# Engineering a Nanobody Against Rhizobium Acylphosphatase

The target is acylphosphatase from Rhizobium: MGPVTSHLQERMTIIGDLRAASFIPWIRRHAAKLGLSHSISHASSMRIELELSGPEELIDMMEVGCSLGPIDVWVESIERTVMIGETA

The starting nanobody, numbered sequentially along its chain, is: QVQLVESGGGLVQPGGSLRLSCAASGSTFSINFMGWYRQAPGKQRELVAHITSRGATIYADSVKGRFTISRDNAKNTVYLQMNSLKPEDTAVYYCNEQPRYYEGGTYIYRPGYGSWGQGTQVTVSS

Predicted structure:
Amino acid sequence: MGPVTSHLQERMTIIGDLRAASFIPWIRRHAAKLGLSHSISHASSMRIELELSGPEELIDMMEVGCSLGPIDVWVESIERTVMIGETA
Amino acid sequence: QVQLVESGGGLVQPGGSLRLSCAASGSTFSINFMGWYRQAPGKQRELVAHITSRGATIYADSVKGRFTISRDNAKNTVYLQMNSLKPEDTAVYYCNEQPRYYEGGTYIYRPGYGSWGQGTQVTVSS
């Protein structure tokens, strides 16, 4: 756990061939392992949207993990938008 | 276009150390994530270590405590210090640059568009 920082909320959008049944369970485990609060607001075979809260450094680590996820997925892109209490 | 040049590979005895370097050119190095991967004969390329633009590090379980990734943004260089080397560490080691760019409030990363070096051989043998 890094230094105390303001609580950041980011939306992470994962785009690709995401049909592997193990990918979403993996996402949940990895976020929990990093100590990130998470929710999945959208999930389809080509697109997953998740909201992450925590230190930005740990959200970086989540991004790396998602890009490398289970062998049965192919990630084309990952997008991150900061949502610090001001998502609207 | 980013060009990545690895160096520092070689033959070393078990328990020895090597330091790999990867010099990057022609990129926005300071905002990119950088990594080291390795591929042994007959195996898939696997992650060894990643370092983010903020300096956060991620290691494969098999190298934790023995390997250290670091970066020097002023020299556009990423390093992999490998200590306590084992025969299982024998592989071609590849530097990876993961470009990121900012557009309309969004950071975008495309894993398939990352750059790779040509690799440097590390052999751990008596």

All structures and effects described here come from computation, and none has been measured in the laboratory.

## The CDR loops at the target's acidic helix

The first mutant is Phe33→Met/Arg100→Gly. Phe33 in CDR1 rests against the target's Asp60, Glu63 and Val64, while Arg100 in CDR3 forms a salt bridge with Glu63 and lies near target Arg80. The mutant ranks worse, so the starting design remains the parent, the best design so far and the basis for the next mutant. No reliable binding mode emerges, and either the lost ring or the lost charge could be responsible.

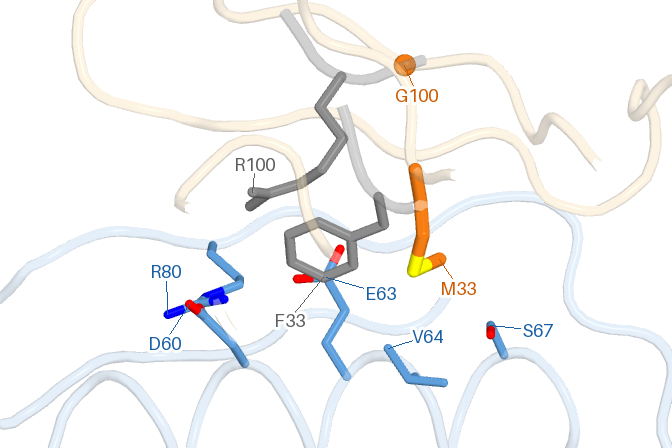
Phe33→Met/Arg100→Gly, with old side chains in gray, new ones in orange, and target Asp60, Glu63, Val64 and Arg80 in blue. Throughout, dashed lines are the polar contacts of just the one model drawn; the text goes by what most predictions agree on, which may be fewer bonds.

Arg54→Ser replaces a CDR2 residue that forms salt bridges with target Glu56 and Asp60 but also approaches target Arg80. Predicted affinity is higher, and this mutant becomes the parent. Ser54 touches Glu56 and Glu57 of the target and makes both side-chain and backbone hydrogen bonds to Asp60. These bonds, with relief from charge repulsion, probably outweigh the lost salt bridges.

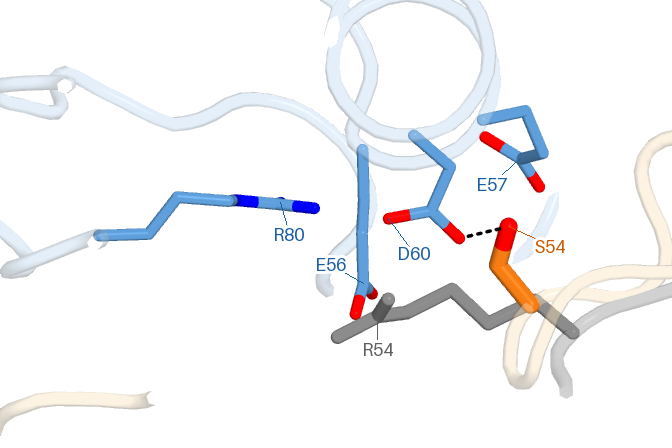
Arg54→Ser beside target Glu56, Glu57, Asp60 and Arg80.

Ile58→Phe enlarges a CDR2 side chain lying on target Met61 and Val64. Computed binding goes down. The ring only grazes Met61 and leaves Val64, suggesting that a branched aliphatic group fits this hydrophobic patch better.

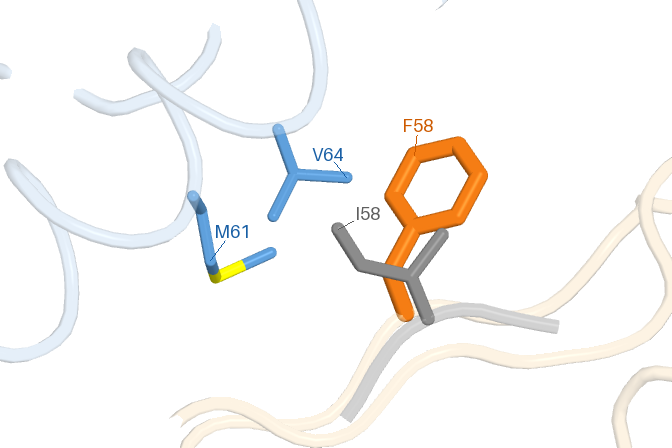
Ile58→Phe with target Met61 and Val64.

In Thr52→Lys, the CDR2 threonine being replaced sits against target Asp60 and hydrogen-bonds to it. The modelled interface deteriorates sharply. The nanobody cannot be placed with confidence: although lysine complements the acid's charge, it is probably too long for this site.

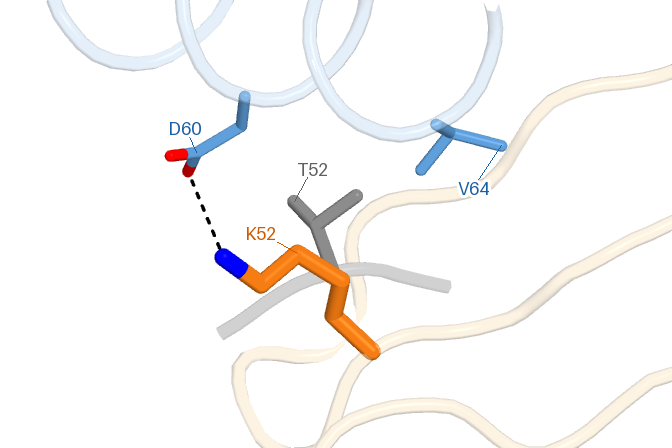
Thr52→Lys with target Asp60 and Val64.

Ile58→Arg/Thr106→Leu alters both the contact with target Met61 and Val64 and a CDR3 threonine that touches target Glu79 and hydrogen-bonds to Thr81. The pair ranks far worse. No dependable complex is found; a charge on the hydrophobic patch and a lost hydrogen bond are both plausible causes.

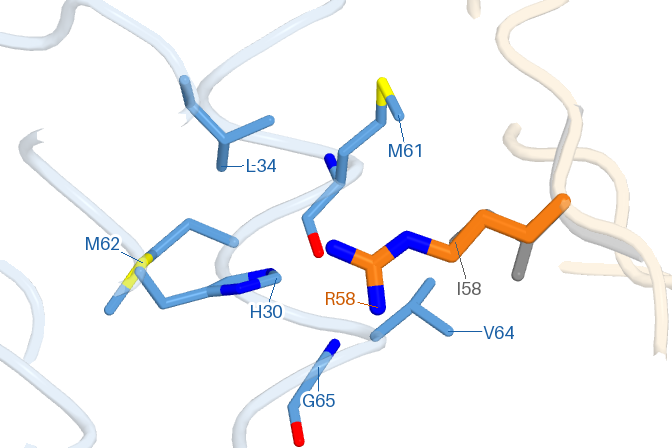
Ile58→Arg laid onto the parent's pose, near target Met61, Met62, Val64 and Gly65.

Phe33→Thr, made alone, removes the ring that covers target Asp60, Glu63 and Val64. Predicted affinity is much lower, and the binding mode becomes uncertain. Threonine is presumably too short to span these helix residues.

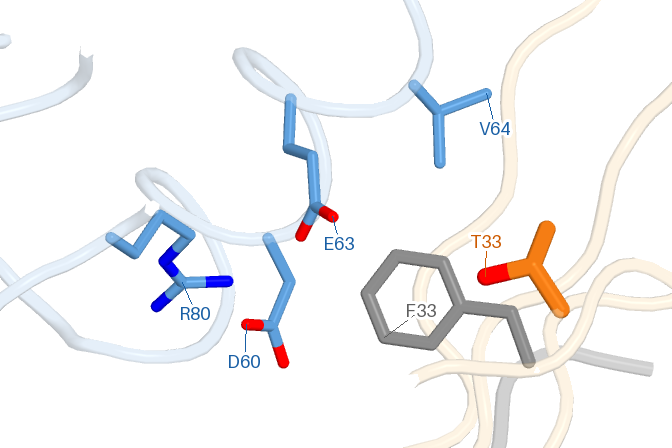
Phe33→Thr with target Asp60, Glu63, Val64 and Arg80.

## CDR2 and CDR3 between helix and strand

Ala56→Met lengthens a CDR2 residue nestled against target Glu57 and Met61. This mutant is predicted to bind far worse. Its placement is unresolved, but a space that suits a methyl group may not hold methionine.

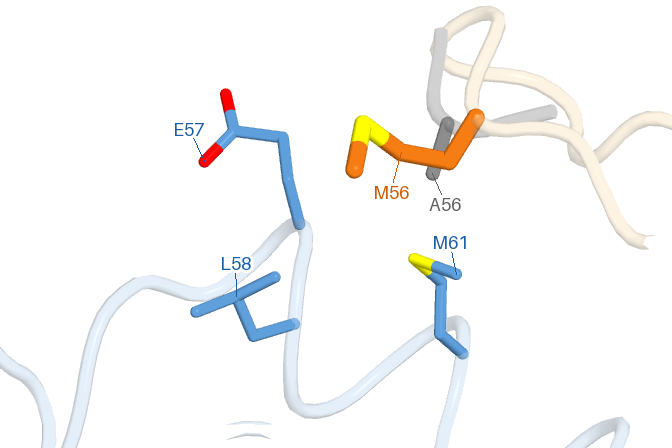
Ala56→Met with target Glu57, Leu58 and Met61.

Gly105→Ser adds a side chain where CDR3 only brushes target Arg80, Thr81 and Val82. Computed binding falls steeply, with no well-defined complex. Such light contacts do not explain the loss; the loop may need a backbone conformation that favors glycine.

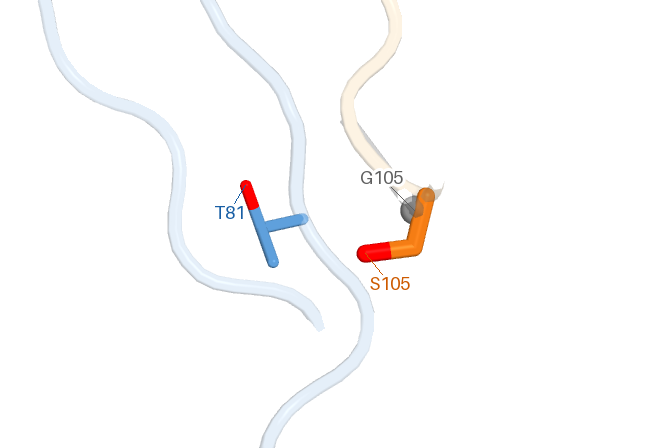
Gly105→Ser beside target Thr81.

Phe33→Val/Gly105→Tyr changes both the ring on the target's helix and the glycine skirting its strand. The mutant ranks far worse and has no trustworthy pose. This agrees with the single substitutions at both positions, although the two contributions cannot be separated.

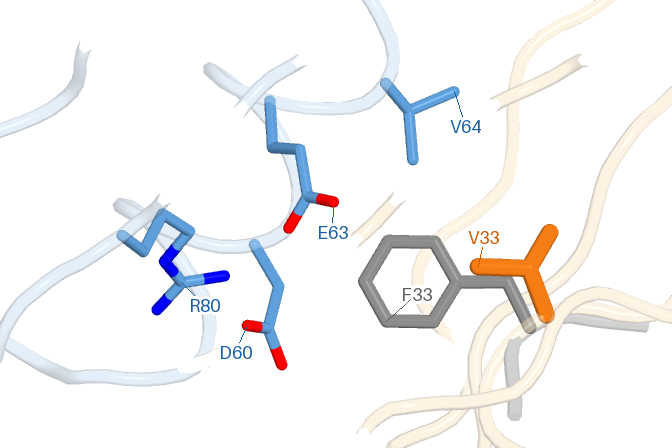
Phe33→Val with target Asp60, Glu63, Val64 and Arg80.

Tyr107→Asp affects a CDR3 residue whose backbone hydrogen-bonds to that of target Arg80. The modelled interface deteriorates greatly, and no clear arrangement remains. Aspartate could make the same backbone bond, so the cause may be altered loop structure or a new negative charge near an acidic surface.

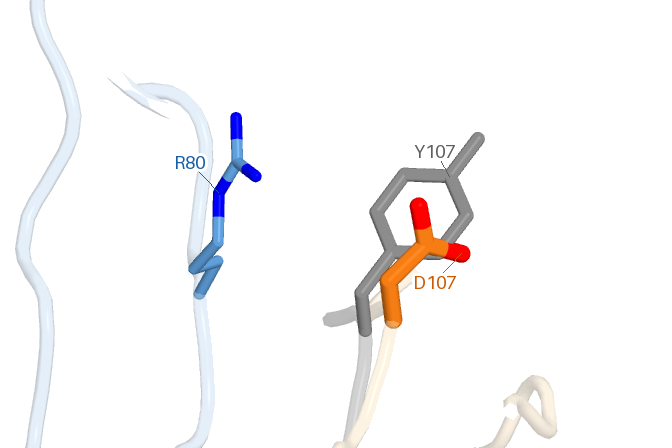
Tyr107→Asp beside target Arg80.

## CDR1 and CDR2 around target Asp60

Ser53→Tyr puts a large ring at a CDR2 position in only faint contact with target Asp60. Predicted affinity is far lower. With no reliable structure to inspect, crowding of the neighboring Thr52 and Ser54 is only a possible explanation.

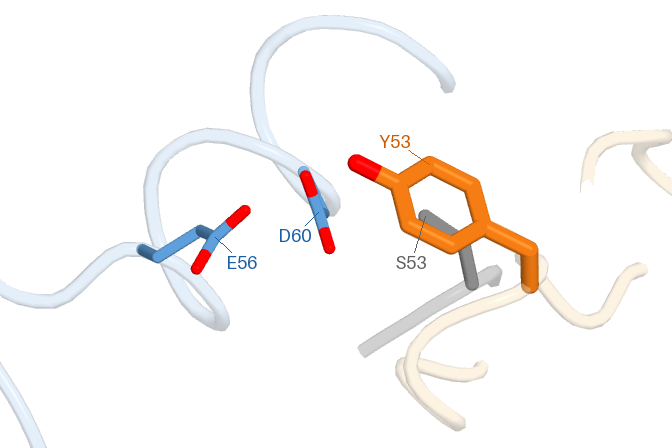
Ser53→Tyr with target Glu56 and Asp60.

Phe33→Tyr adds a hydroxyl to the ring lying across target Asp60, Glu63 and Val64. The modelled interface improves greatly, and the substitution is carried forward. Tyr33 stays against Glu63 and Val64 and hydrogen-bonds to target Asp60, Glu63 and Arg80. The ring apparently holds its hydroxyl where these charged groups can share it. That seems to more than repay the loss of the binder's Arg100 salt bridge and of Ser54's contact with target Glu57.

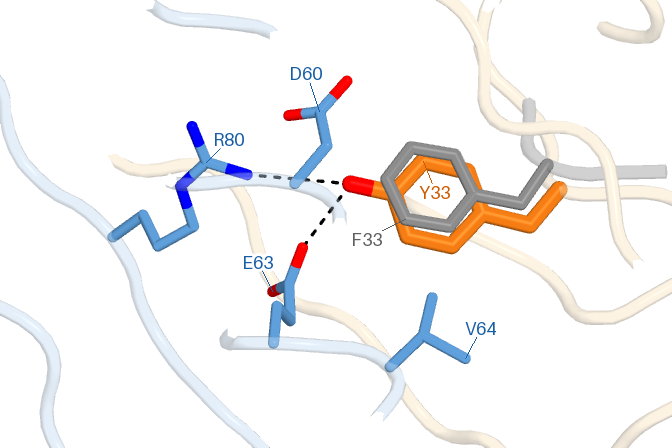
Phe33→Tyr with target Asp60, Glu63, Val64 and Arg80.

Thr52→Ile keeps a branched side chain but removes the hydroxyl that bonds to target Asp60. It ranks far worse than the new parent. Ile52 still touches Asp60, but its hydrogen bond is gone, as is one from Ser54. New contacts from binder Arg100 to Asp60 and Pro111 to target Val75 do not compensate. Together with the lysine result, this suggests that position 52 needs to be both small and polar.

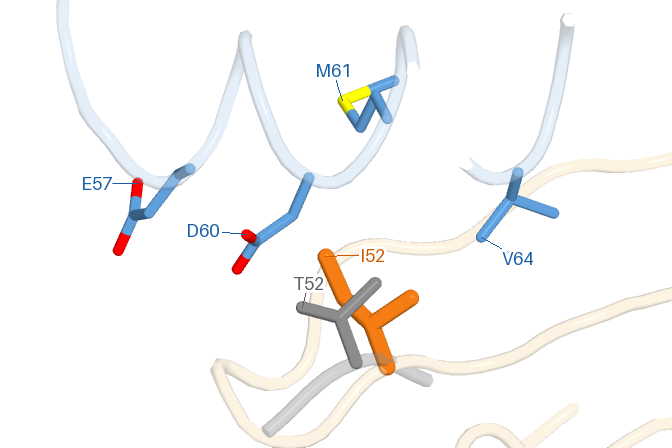
Thr52→Ile with target Glu57, Asp60, Met61 and Val64.

## CDR3 along the target's strand

Thr106→Gly removes the side chain that leans on target Glu79 and hydrogen-bonds to Thr81. The mutant is predicted to bind worse. Glycine merely skims target Arg80 and Thr81, so the loop probably loses an anchor while gaining flexibility.

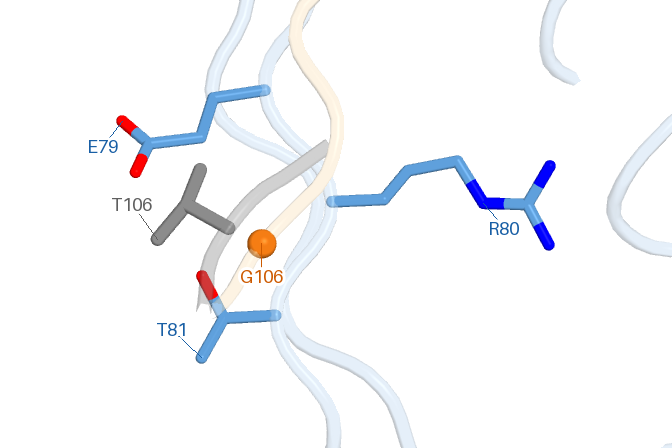
Thr106→Gly with target Glu79, Arg80 and Thr81.

Tyr109→Asn/Gly112→Gln changes two CDR3 positions. Tyr109 contacts target Glu63, Ser67 and Ile78, hydrogen-bonding to Ser67 and pairing its backbone with Ile78, whereas Gly112 has no lasting contact. Computed binding goes up, and both substitutions join the parent. Asn109 keeps the backbone pairing and hydrogen-bonds to Glu63; Gln112 lies against target Trp74 and bonds to the backbone of Val75. Elsewhere in the binder, Tyr33 settles onto Asp60, Gln98 bonds to Ser67, and Arg100 regains its salt bridge with Glu63. The benefit may be spread across this network, and neither substitution can be credited alone.

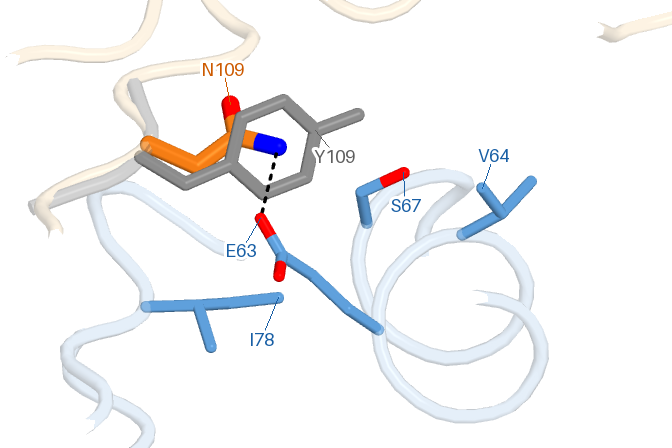
Tyr109→Asn with target Glu63, Val64, Ser67 and Ile78.

Gln112→Lys exchanges the amide at target Trp74 and Val75 for a positive charge. Predicted affinity is essentially unchanged, and the parent keeps glutamine. Lys112 still rests on Trp74 but lacks the hydrogen bond, while binder Tyr113 meets target Glu76 and Pro111 leaves Val75. Either these changes balance or the hydrogen bond contributes little.

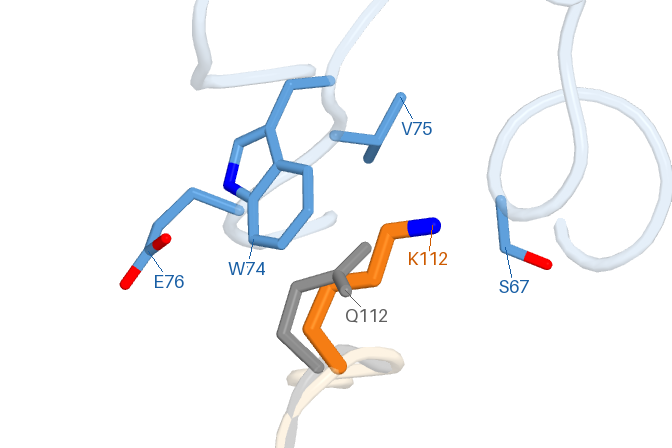
Gln112→Lys with target Ser67, Trp74, Val75 and Glu76.

Pro111→Leu replaces a rigid residue seated on target Ser67 and Val75. The modelled interface deteriorates. Leu111 keeps both contacts and adds target Glu76, including a backbone hydrogen bond, but binder Gln98 loses Ser67 and Gln112 loses Trp74 and Val75. Proline probably shapes the loop for its neighbors, so a local gain can be a net loss.

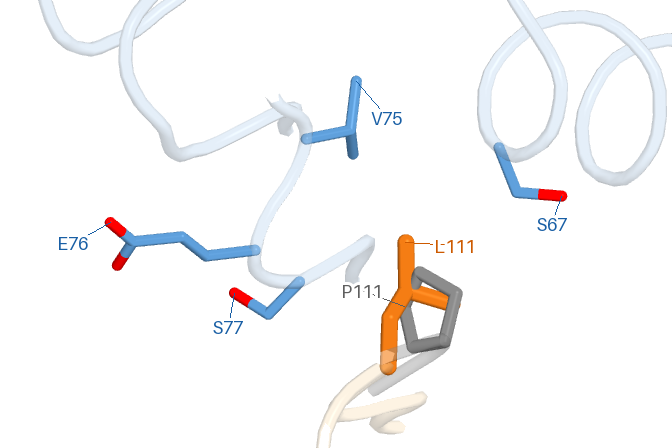
Pro111→Leu with target Ser67, Val75, Glu76 and Ser77.

Tyr107→Glu/Asn109→Tyr alters the residues whose backbones pair with target Arg80 and Ile78, and removes the amide bonded to target Glu63. The mutant ranks far worse and yields no convincing complex. Earlier parents tolerate Tyr109, whereas Asp107 is damaging, so the acid at 107 is the likelier cause, though it is not tested alone.

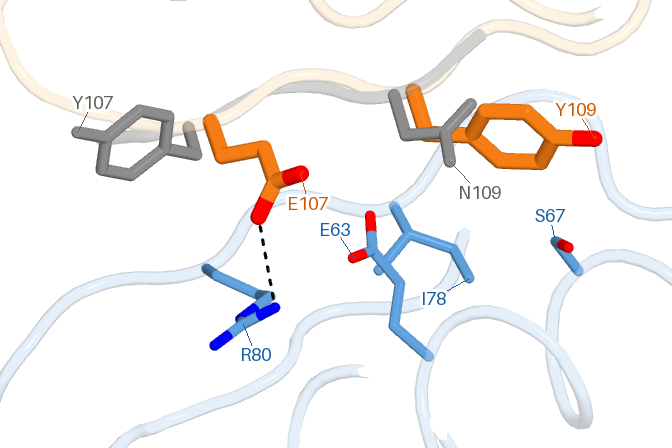
Tyr107→Glu/Asn109→Tyr with target Glu63, Ser67, Ile78 and Arg80.

## The whole interface

The best design carries Phe33→Tyr/Arg54→Ser/Tyr109→Asn/Gly112→Gln. It ranks far better than the starting nanobody, and its interface is predicted with confidence.

Its sequence is: QVQLVESGGGLVQPGGSLRLSCAASGSTFSINYMGWYRQAPGKQRELVAHITSSGATIYADSVKGRFTISRDNAKNTVYLQMNSLKPEDTAVYYCNEQPRYYEGGTYINRPQYGSWGQGTQVTVSS

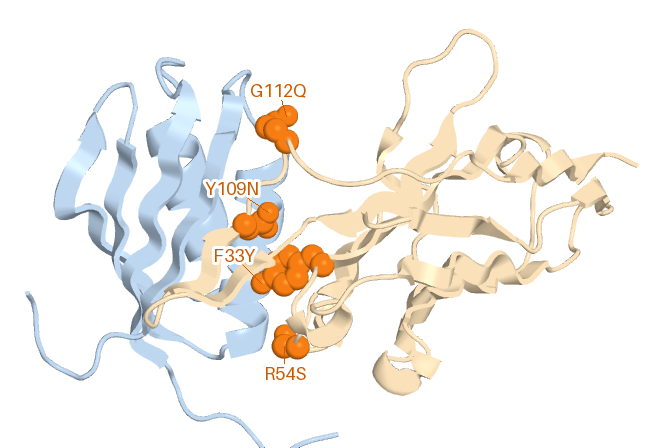
The final complex, with the target pale blue, the binder pale orange, and side chains that differ from the start as orange spheres.

At the target's helix, the predictions favor neutral hydrogen-bonding groups around Asp60 and Glu63. The binder supplies these through Tyr33, whose ring also covers Val64, and the small hydroxyl residues Thr52 and Ser54. Its Arg100 pairs with Glu63, but an acidic surface does not welcome positive charge everywhere: lysine at 52 and arginine at 54 both rank below the smaller polar residues. Beside target Met61, the preferred binder residues are compact and aliphatic, Ala56 and Ile58.

Along the target's strand, the predictions favor a CDR3 that pairs its backbone with Ile78 and Arg80 and retains Gly105, Thr106, Tyr107 and Pro111. Asn109 is favored in combination with a long side chain at 112 that reaches target Trp74, where glutamine and lysine serve about equally. They disfavor losing the ring at binder position 33, adding bulk at 52, 53, 56 or 58, placing an acid at 107, and replacing the glycine and proline that appear to shape the loop.